Antibody changes at the surface of a head-tail adaptor protein

A tryptophan on a beta strand is the most distinctive residue of this site on a bacterial head-tail adaptor protein. Around it lie aliphatic side chains, several acidic residues and an arginine. The binder is an antibody Fv, and residues are numbered sequentially along each chain. Every structure and outcome here is a computed view of the interface, and none comes from the bench.

Target sequence: MDELILLVQEAYSKDDIGQMIPQRTERAVWATLKSVTRAEWSNAGEMGMKPQLVAITPYVNYEGETTVIIGTDTPIEFSVYRTFHSTVDDTMELYLERKVGNDG

Starting design: VH: QVQLVQSGAEVKKPGSSVKVSCKASGGSFKNVAISWVRQAPGQGLEYLGWIEPLSGLTKYNEKFKGRVTITADKSTSTAYMELSSLRSEDTAVYYCARHSMVFRRNEPWDVYWGQGTMVTVSS VL: DVVMTQSPLSLPVTLGQPASISCRSSQSLLLGKYFKMLYWFQQRPGQSPRRLIYKASNRYSGVPDRFSGSGSGTDFTLKISRVEAEDVGVYYCMQSFSIIPTFGQGTKLEIK

Here is the predicted structure of the unmutated complex.
Amino acid sequence: MDELILLVQEAYSKDDIGQMIPQRTERAVWATLKSVTRAEWSNAGEMGMKPQLVAITPYVNYEGETTVIIGTDTPIEFSVYRTFHSTVDDTMELYLERKVGNDG
Amino acid sequence: QVQLVQSGAEVKKPGSSVKVSCKASGGSFKNVAISWVRQAPGQGLEYLGWIEPLSGLTKYNEKFKGRVTITADKSTSTAYMELSSLRSEDTAVYYCARHSMVFRRNEPWDVYWGQGTMVTVSS
Amino acid sequence: DVVMTQSPLSLPVTLGQPASISCRSSQSLLLGKYFKMLYWFQQRPGQSPRRLIYKASNRYSGVPDRFSGSGSGTDFTLKISRVEAEDVGVYYCMQSFSIIPTFGQGTKLEIK
Repeated sequence: MDELILLVQEAYSKDDIGQMIPQRTERAVWATLKSVTRAEWSNAGEMGMKPQLVAITPYVNYEGETTVIIGTDTPIEFSVYRTFHSTVDDTMELYLERKVGNDG
Repeated sequence: QVQLVQSGAEVKKPGSSVKVSCKASGGSFKNVAISWVRQAPGQGLEYLGWIEPLSGLTKYNEKFKGRVTITADKSTSTAYMELSSLRSEDTAVYYCARHSMVFRRNEPWDVYWGQGTMVTVSS
Repeated sequence: DVVMTQSPLSLPVTLGQPASISCRSSQSLLLGKYFKMLYWFQQRPGQSPRRLIYKASNRYSGVPDRFSGSGSGTDFTLKISRVEAEDVGVYYCMQSFSIIPTFGQGTKLEIK
């Protein structure tokens, strides 16, 4: 399934008085999304299924970003926890884990 | 100065194929696609598909169901669109367009159009 | 497929008067907070499409400032503050959110 994804990178720069200001850059690129499912056990002993995404984009489109945003109406942030460069088709596979809210 | 020049007009019979070329000059192919868009007489614009020349990645409008093939030759900076099993409703002006595959927040979407190629399908 | 719907399809305007063209998408074209994946093109009679507006509201270099775009989500507008004779043509909105972009039907602008 092909979607436009947002690659997010944070860096820092100095302002006119030397303060470090966070710089968040966002680039939109096309990726093929694959859903994988992993089993998870609840505290009640029930088996749940947690979706896990792999985003596949041409290698030249990826610049080492560690956050990916997917979706329009309810965008979801993901961390890139693993990458794989497929040299057969010159793509980068981004293994995505949904970010756990740090604002809760 | 990005410039796209397309091959000349063609007249084809139903059931045959046409291959239109688009030579892109002036610019890098990094993160760039060449798209094909057509316009039937008096009608709107319809996307056929695109190719990213450096990676070879192609994507096609599903409506054409394998009738369209888009290729690129990096050494000549030329993209090609071949449409097979032609029908009279394929009569249209075919445009190529070169554009970025990466969208940045504060930058224009760097798109340039070719001059168009008239393809007429008649018995 | 993302369906793009333009209104009106025909727009006769008196020279010097404003014109307004609506474009509505079947789904939101906003990616993140800032990426409005909506574009406007002008096609003068007998010519290739010409780029006018990117990301809903930004003019390309060389586009007169009488052209402006606005909108977000699913509803977008192209305005011409004072129509000139060279503005005659067909105006298309286009979304680039889908892997295969789609266009509106076009709005034919004519001088009364």

At the start, heavy Phe103 in CDR-H3 rests against target Leu4 and Ala28 and shares a backbone hydrogen bond with the latter, while heavy Val102 lies against target Arg27 and Val29. CDR-H2 covers target Pro58, CDR-L1 meets target Leu4 and Leu6, and CDR-L3 reaches the tryptophan, target Trp30.

Variant 1. Changing heavy asparagine 31 to glycine and light serine 28 to asparagine is predicted to boost binding over the start. In CDR-H1, heavy Asn31 hydrogen bonds to target Asn61 and the backbone of target Val60, whereas glycine only grazes them. In CDR-L1, light Asn28 turns a marginal contact with target Asp73 into a hydrogen bond, perhaps through its longer reach. Heavy Glu52 also settles against target Pro58. The gain cannot be assigned to either change alone, and both enter the running best.

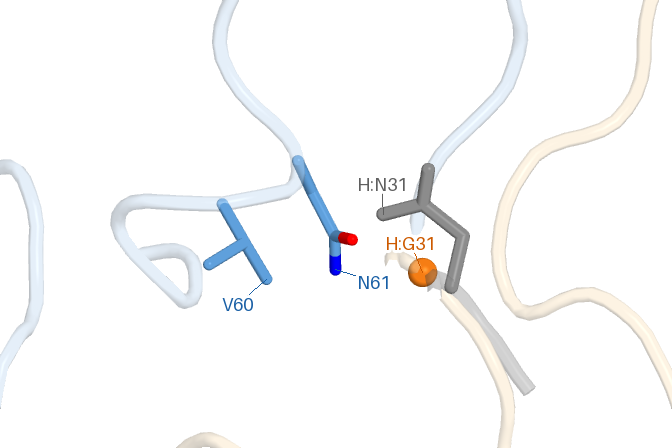
Heavy asparagine 31 to glycine beside target Val60 and Asn61, with the old side chain in gray, the new residue in orange and the target's residues in blue. Throughout, dashed lines are the polar contacts of just the one model drawn; the text follows the consensus of the predictions, so the two can differ.

Variant 2. Heavy glutamate 52 to phenylalanine, heavy methionine 101 to tyrosine, heavy valine 102 to tryptophan and light isoleucine 99 to tyrosine together rank far worse. Heavy Phe52 leans on target Val60, giving up the glutamate's contact with target Pro58 and hydrogen bond to target Asn61. Heavy Tyr101 leaves target Trp30 to hydrogen bond with that asparagine, while light Tyr99 keeps the isoleucine's partners. Despite its size, heavy Trp102 loses the valine's close fit against target Arg27, Val29 and Asn61. The surface may not accommodate so much aromatic bulk, and the set is dropped.

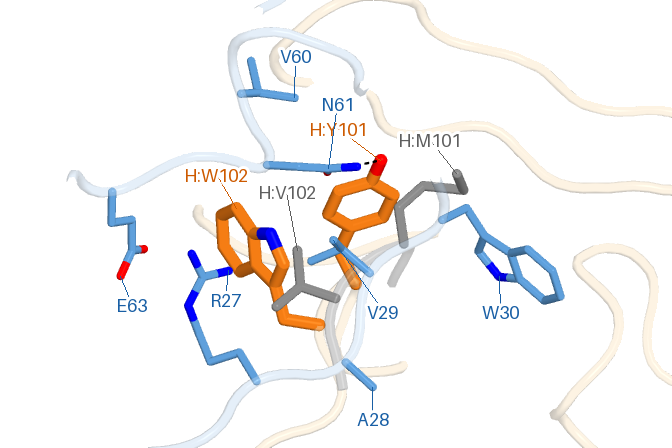
Heavy valine 102 to tryptophan and heavy methionine 101 to tyrosine, near target Arg27, Val29, Trp30 and Asn61.

Variant 3. With heavy histidine 99 to methionine, the design is predicted to bind more tightly. Neither residue at this CDR-H3 position keeps a steady contact with the target, and heavy Glu52 actually loses its packing against target Pro58. The contacts do not explain the gain, though an effect on the loop's shape is possible. The methionine is carried forward.

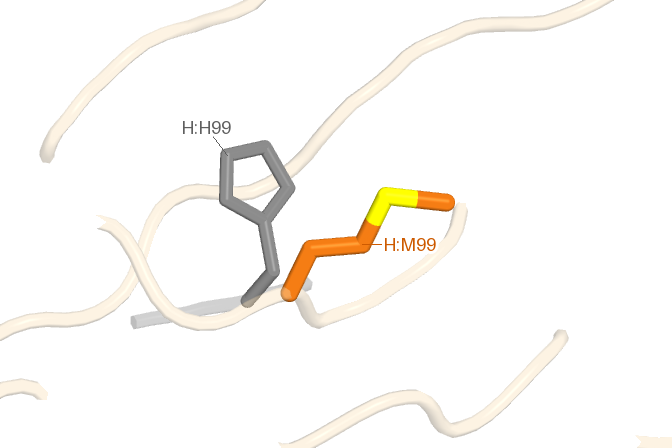
Heavy histidine 99 to methionine, with no target residue near enough to draw.

Variant 4. Combining heavy serine 100 to aspartate, light leucine 30 to threonine, light tyrosine 34 to histidine and light phenylalanine 97 to isoleucine makes the modelled interaction stronger. Their own contacts hardly alter. Heavy Asp100 has no steady partner, light Thr30 and His34 only brush target Thr72 and Glu26 respectively, and light Ile97 sits against target Thr72 as the phenylalanine does. Elsewhere, heavy Arg105 gains packing and a backbone-to-backbone hydrogen bond with target Glu26, and light Asn28 closes on target Thr72. This suggests better seating of the loops, though no single change can be credited. All four join the running best.

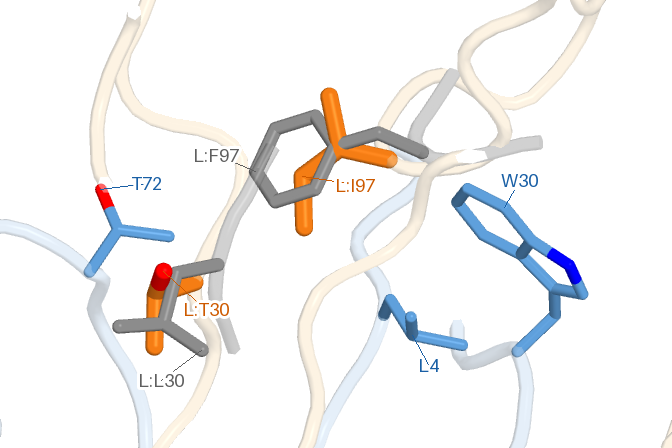
Light phenylalanine 97 to isoleucine and light leucine 30 to threonine, with target Leu4, Trp30 and Thr72.

Variant 5. Heavy valine 102 to glutamine is expected to hurt. The glutamine still lies against target Arg27 and Val29, and it adds hydrogen bonds to target Arg27 and Asn61. However, heavy Arg105 loses its backbone bond and packing with target Glu26. The longer side chain may win its polar contacts by shifting CDR-H3 on the strand. Valine stays.

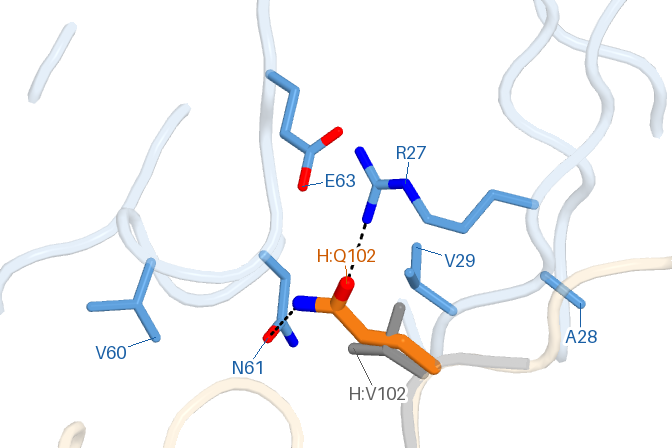
Heavy valine 102 to glutamine, among target Arg27, Val29, Asn61 and Glu63.

Variant 6. Light serine 98 to threonine ranks about the same as the running best. Both side chains only skim target Trp30 from CDR-L3, so the added methyl group apparently finds little to do. The change is not kept.

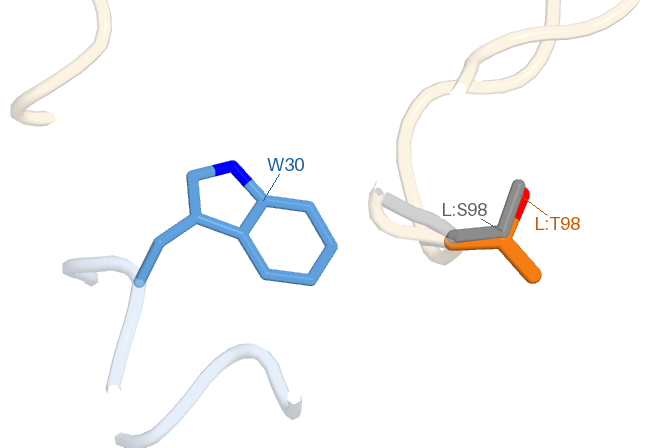
Light serine 98 to threonine, next to target Trp30.

Variant 7. With heavy valine 102 to serine and light isoleucine 97 to valine, the design is predicted to bind much more weakly. The small, polar heavy Ser102 makes only glancing contact with target Arg27, Ala28 and Val29, in place of the valine's close packing. Light Val97 no longer rests on target Thr72, and light Leu31 loses target Ile5. Lost nonpolar contact is a plausible cause, though this variant cannot separate the two changes. Both are discarded.

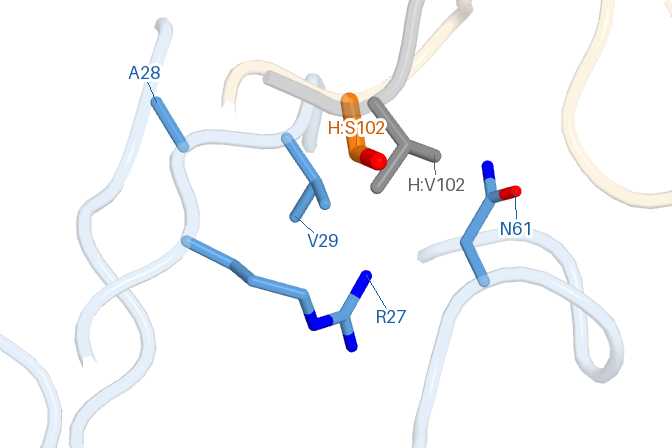
Heavy valine 102 to serine, facing target Arg27, Ala28, Val29 and Asn61.

Variant 8. Heavy glutamate 52 to methionine leaves predicted binding essentially unchanged. The hydrogen bond from this CDR-H2 position to target Asn61 gives way to a faint contact, which suggests that the bond is worth little, as is common where water competes for polar groups. The running best retains glutamate.

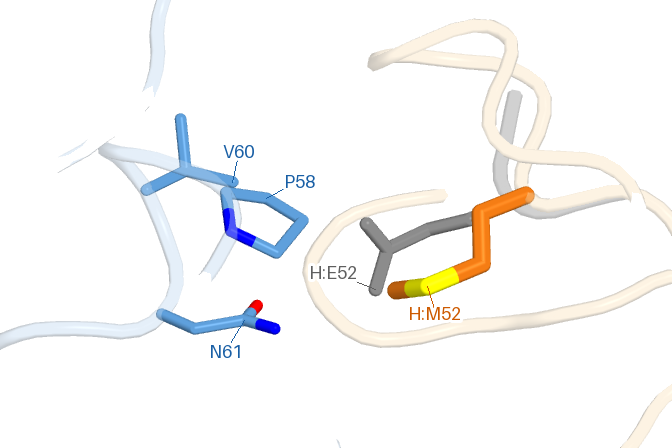
Heavy glutamate 52 to methionine, near target Pro58, Val60 and Asn61.

Variant 9. Light asparagine 28 to serine, light phenylalanine 35 to tyrosine, light serine 96 to threonine and light isoleucine 99 to threonine are together predicted to diminish binding. Light Ser28 keeps the hydrogen bond to target Asp73 but lets go of target Thr72. Light Tyr35 stays on target Leu6, exchanging packing against target Glu26 and Ala28 for a hydrogen bond to that glutamate's backbone. Light Thr96 remains peripheral, light Thr99 loses target Asp2, and light Leu31 loses target Ile5. A new salt bridge from heavy Lys30 to target Glu63 and contact between heavy Trp50 and target Trp30 seem not to repay the lost packing. Nothing is carried forward.

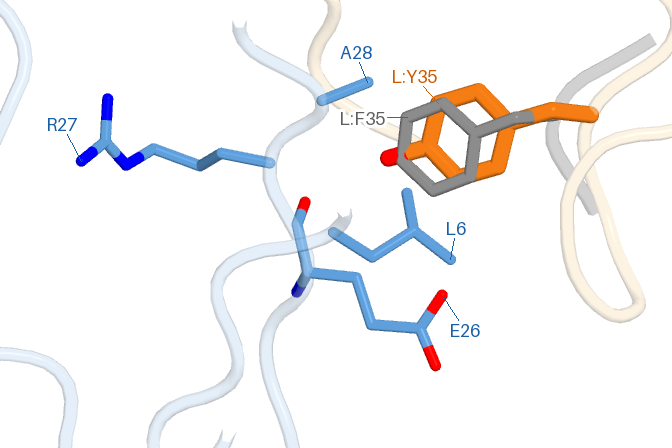
Light phenylalanine 35 to tyrosine, with target Leu6, Glu26, Arg27 and Ala28.

Variant 10. On changing heavy leucine 57 to phenylalanine and heavy valine 102 to leucine, the modelled interaction gets far weaker. Heavy Phe57 covers target Pro58 as before, but heavy Leu102 holds only target Asn61, losing target Arg27 and Val29. Suspicion therefore falls on heavy position 102, where shape may matter as well as hydrophobicity, although the phenylalanine could contribute. The pair is dropped.

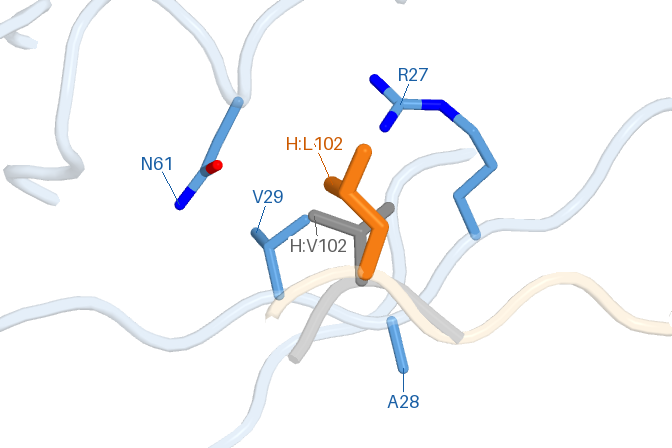
Heavy valine 102 to leucine, beside target Arg27, Ala28, Val29 and Asn61.

Variant 11. Heavy arginine 105 to threonine with light asparagine 28 to arginine ranks worse. Heavy Thr105 gives up the salt bridge, packing and backbone hydrogen bond with target Glu26. Light Arg28 forms a salt bridge with target Asp73 but no longer lies against target Thr72, and light Leu31 slips off target Ile5. The new charge pair on a target loop probably cannot replace the hold on the strand. Neither change is kept.

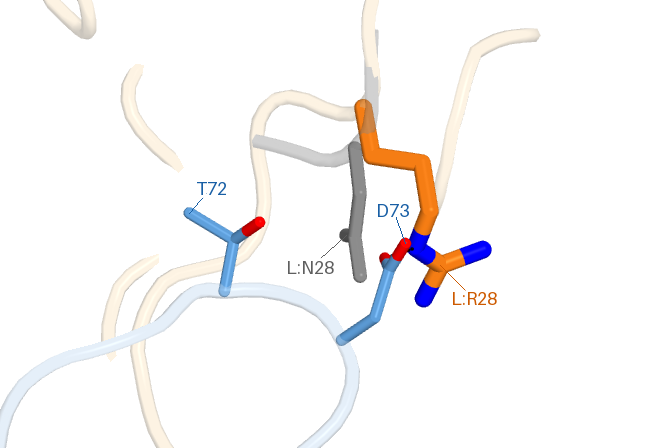
Light asparagine 28 to arginine, by target Thr72 and Asp73.

Variant 12. Light isoleucine 99 to threonine, now alone, is expected to make little difference. Threonine, also beta-branched, stays against target Trp30 while losing target Asp2, so the latter contact looks dispensable. Isoleucine remains in the running best.

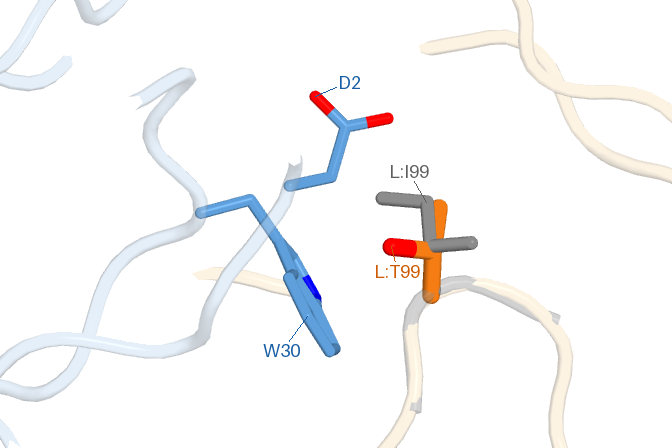
Light isoleucine 99 to threonine, with target Asp2 and Trp30.

Variant 13. Pairing light phenylalanine 35 to tyrosine with light isoleucine 99 to threonine gives a design predicted to bind more weakly. Since the threonine alone is neutral, this points to the tyrosine, at least in this pairing. It keeps target Leu6 and Ala28, but hydrogen bonds to the backbone of target Glu26 instead of packing against that residue. Heavy Arg105 loses its own backbone bond and packing there, and light Leu31 loses target Ile5. As in variant 9, the hydroxyl seems to disturb a close nonpolar fit. The running best stands.

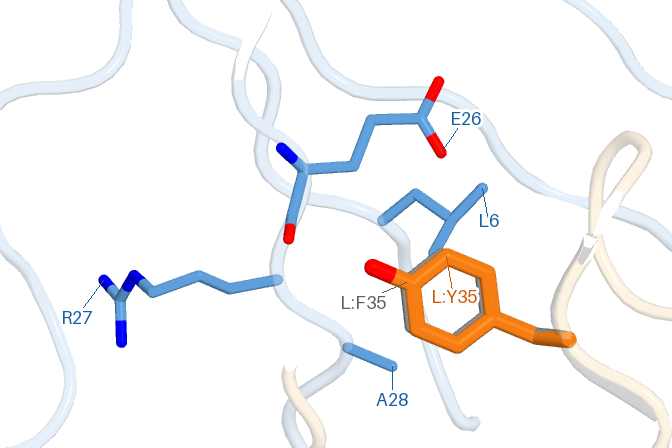
Light phenylalanine 35 to tyrosine, alongside target Leu6 and Glu26 through Ala28.

Variant 14. Light isoleucine 97 to glycine leaves the modelled interaction about as strong. The position loses target Thr72 and only grazes target Trp30, but light Leu31 picks up the threonine contact and may compensate. This tolerance makes heavy Ser102 the likelier cause of the decline in variant 7. The glycine is not adopted.

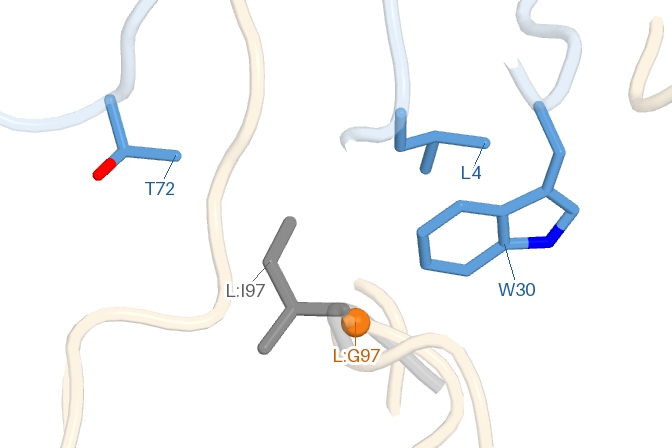
Light isoleucine 97 to glycine, near target Leu4, Trp30 and Thr72.

Variant 15. Heavy glutamate 52 to methionine, light asparagine 28 to serine, light serine 98 to glutamine and light isoleucine 99 to glutamate are jointly expected to hurt. Light Glu99 still meets target Asp2 and Trp30, but puts a negative charge beside the aspartate. The hydrogen bonds from heavy position 52 to target Asn61 and from light position 28 to target Asp73 disappear, while light Gln98 stays marginal. Heavy Arg105 comes near the like charge of target Arg24, and packing is lost at target Ile5, Pro58, Asn61 and Thr72. Repulsion plausibly contributes, but no change is isolated, and none is kept.

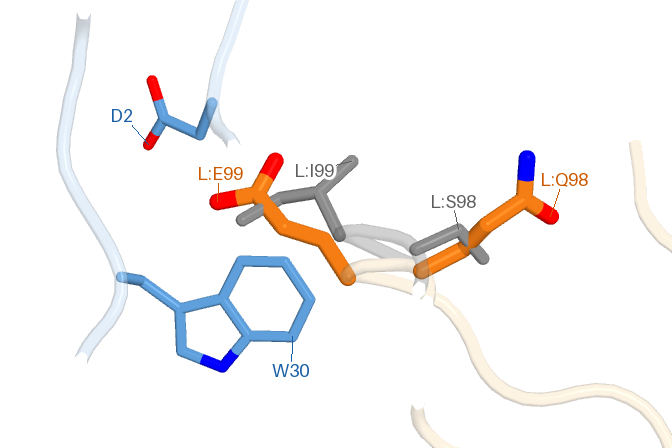
Light isoleucine 99 to glutamate and light serine 98 to glutamine, beside target Asp2 and Trp30.

Variant 16. Heavy serine 55 to valine ranks roughly level with the running best. Either side chain rests on target Pro58. Heavy Glu52 loses its bond to target Asn61, and heavy Val102 and Arg105 lose packing with target Arg27 and Glu26 respectively. The contacts do not show why these losses cost so little. Serine stays.

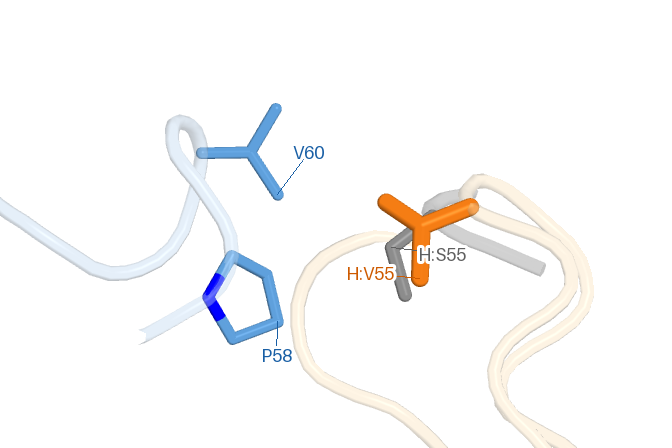
Heavy serine 55 to valine, next to target Pro58 and Val60.

The overall best is variant 4, which ranks far better than the start and has a confidently predicted interface. It carries heavy Gly31, Met99 and Asp100, with light Asn28, Thr30, His34 and Ile97.

Final design: VH: QVQLVQSGAEVKKPGSSVKVSCKASGGSFKGVAISWVRQAPGQGLEYLGWIEPLSGLTKYNEKFKGRVTITADKSTSTAYMELSSLRSEDTAVYYCARMDMVFRRNEPWDVYWGQGTMVTVSS VL: DVVMTQSPLSLPVTLGQPASISCRSSQNLTLGKHFKMLYWFQQRPGQSPRRLIYKASNRYSGVPDRFSGSGSGTDFTLKISRVEAEDVGVYYCMQSISIIPTFGQGTKLEIK

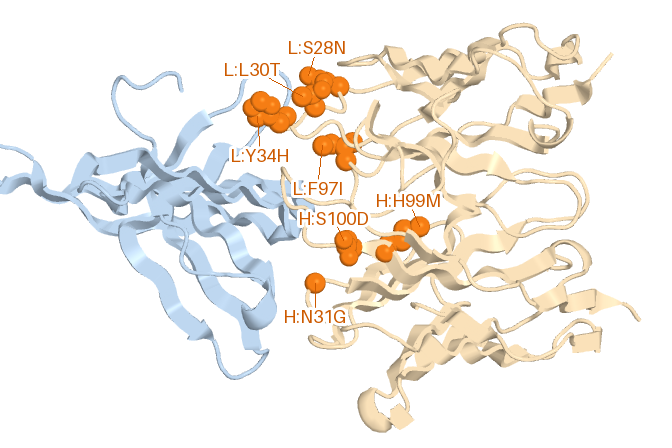
The whole final complex, with the target in pale blue, the binder in pale orange and the side chains that differ from the start as orange spheres.

The predictions favor a binder that lays CDR-H3 along the target strand from Glu26 to Val29. That means a compact valine at heavy 102, phenylalanine at heavy 103 against target Leu4 and Ala28, and arginines at heavy 104 and 105 paired with target Glu63 and Glu26. Nonpolar light Leu31, Phe35 and Met37 cover the patch around target Leu4 and Leu6, while light Asn28 hydrogen bonds to target Asp73. Isoleucine or threonine at light 99 suits target Trp30, heavy Leu57 covers target Pro58, and heavy Lys59 pairs with target Asp2. Heavy Lys59, Phe103 and Arg104 and light Leu31 and Met37 are never varied, so their importance is inferred from contacts alone.

Heavy positions 52 and 55 and light positions 97 and 98 tolerate the single changes tried. The predictions disfavor designs that replace heavy Val102 or Arg105, add a hydroxyl to light Phe35, or put an acid beside target Asp2, although much of that evidence comes from combined changes. Along the target strand, they favor preserving close packing and backbone pairing over adding side-chain hydrogen bonds.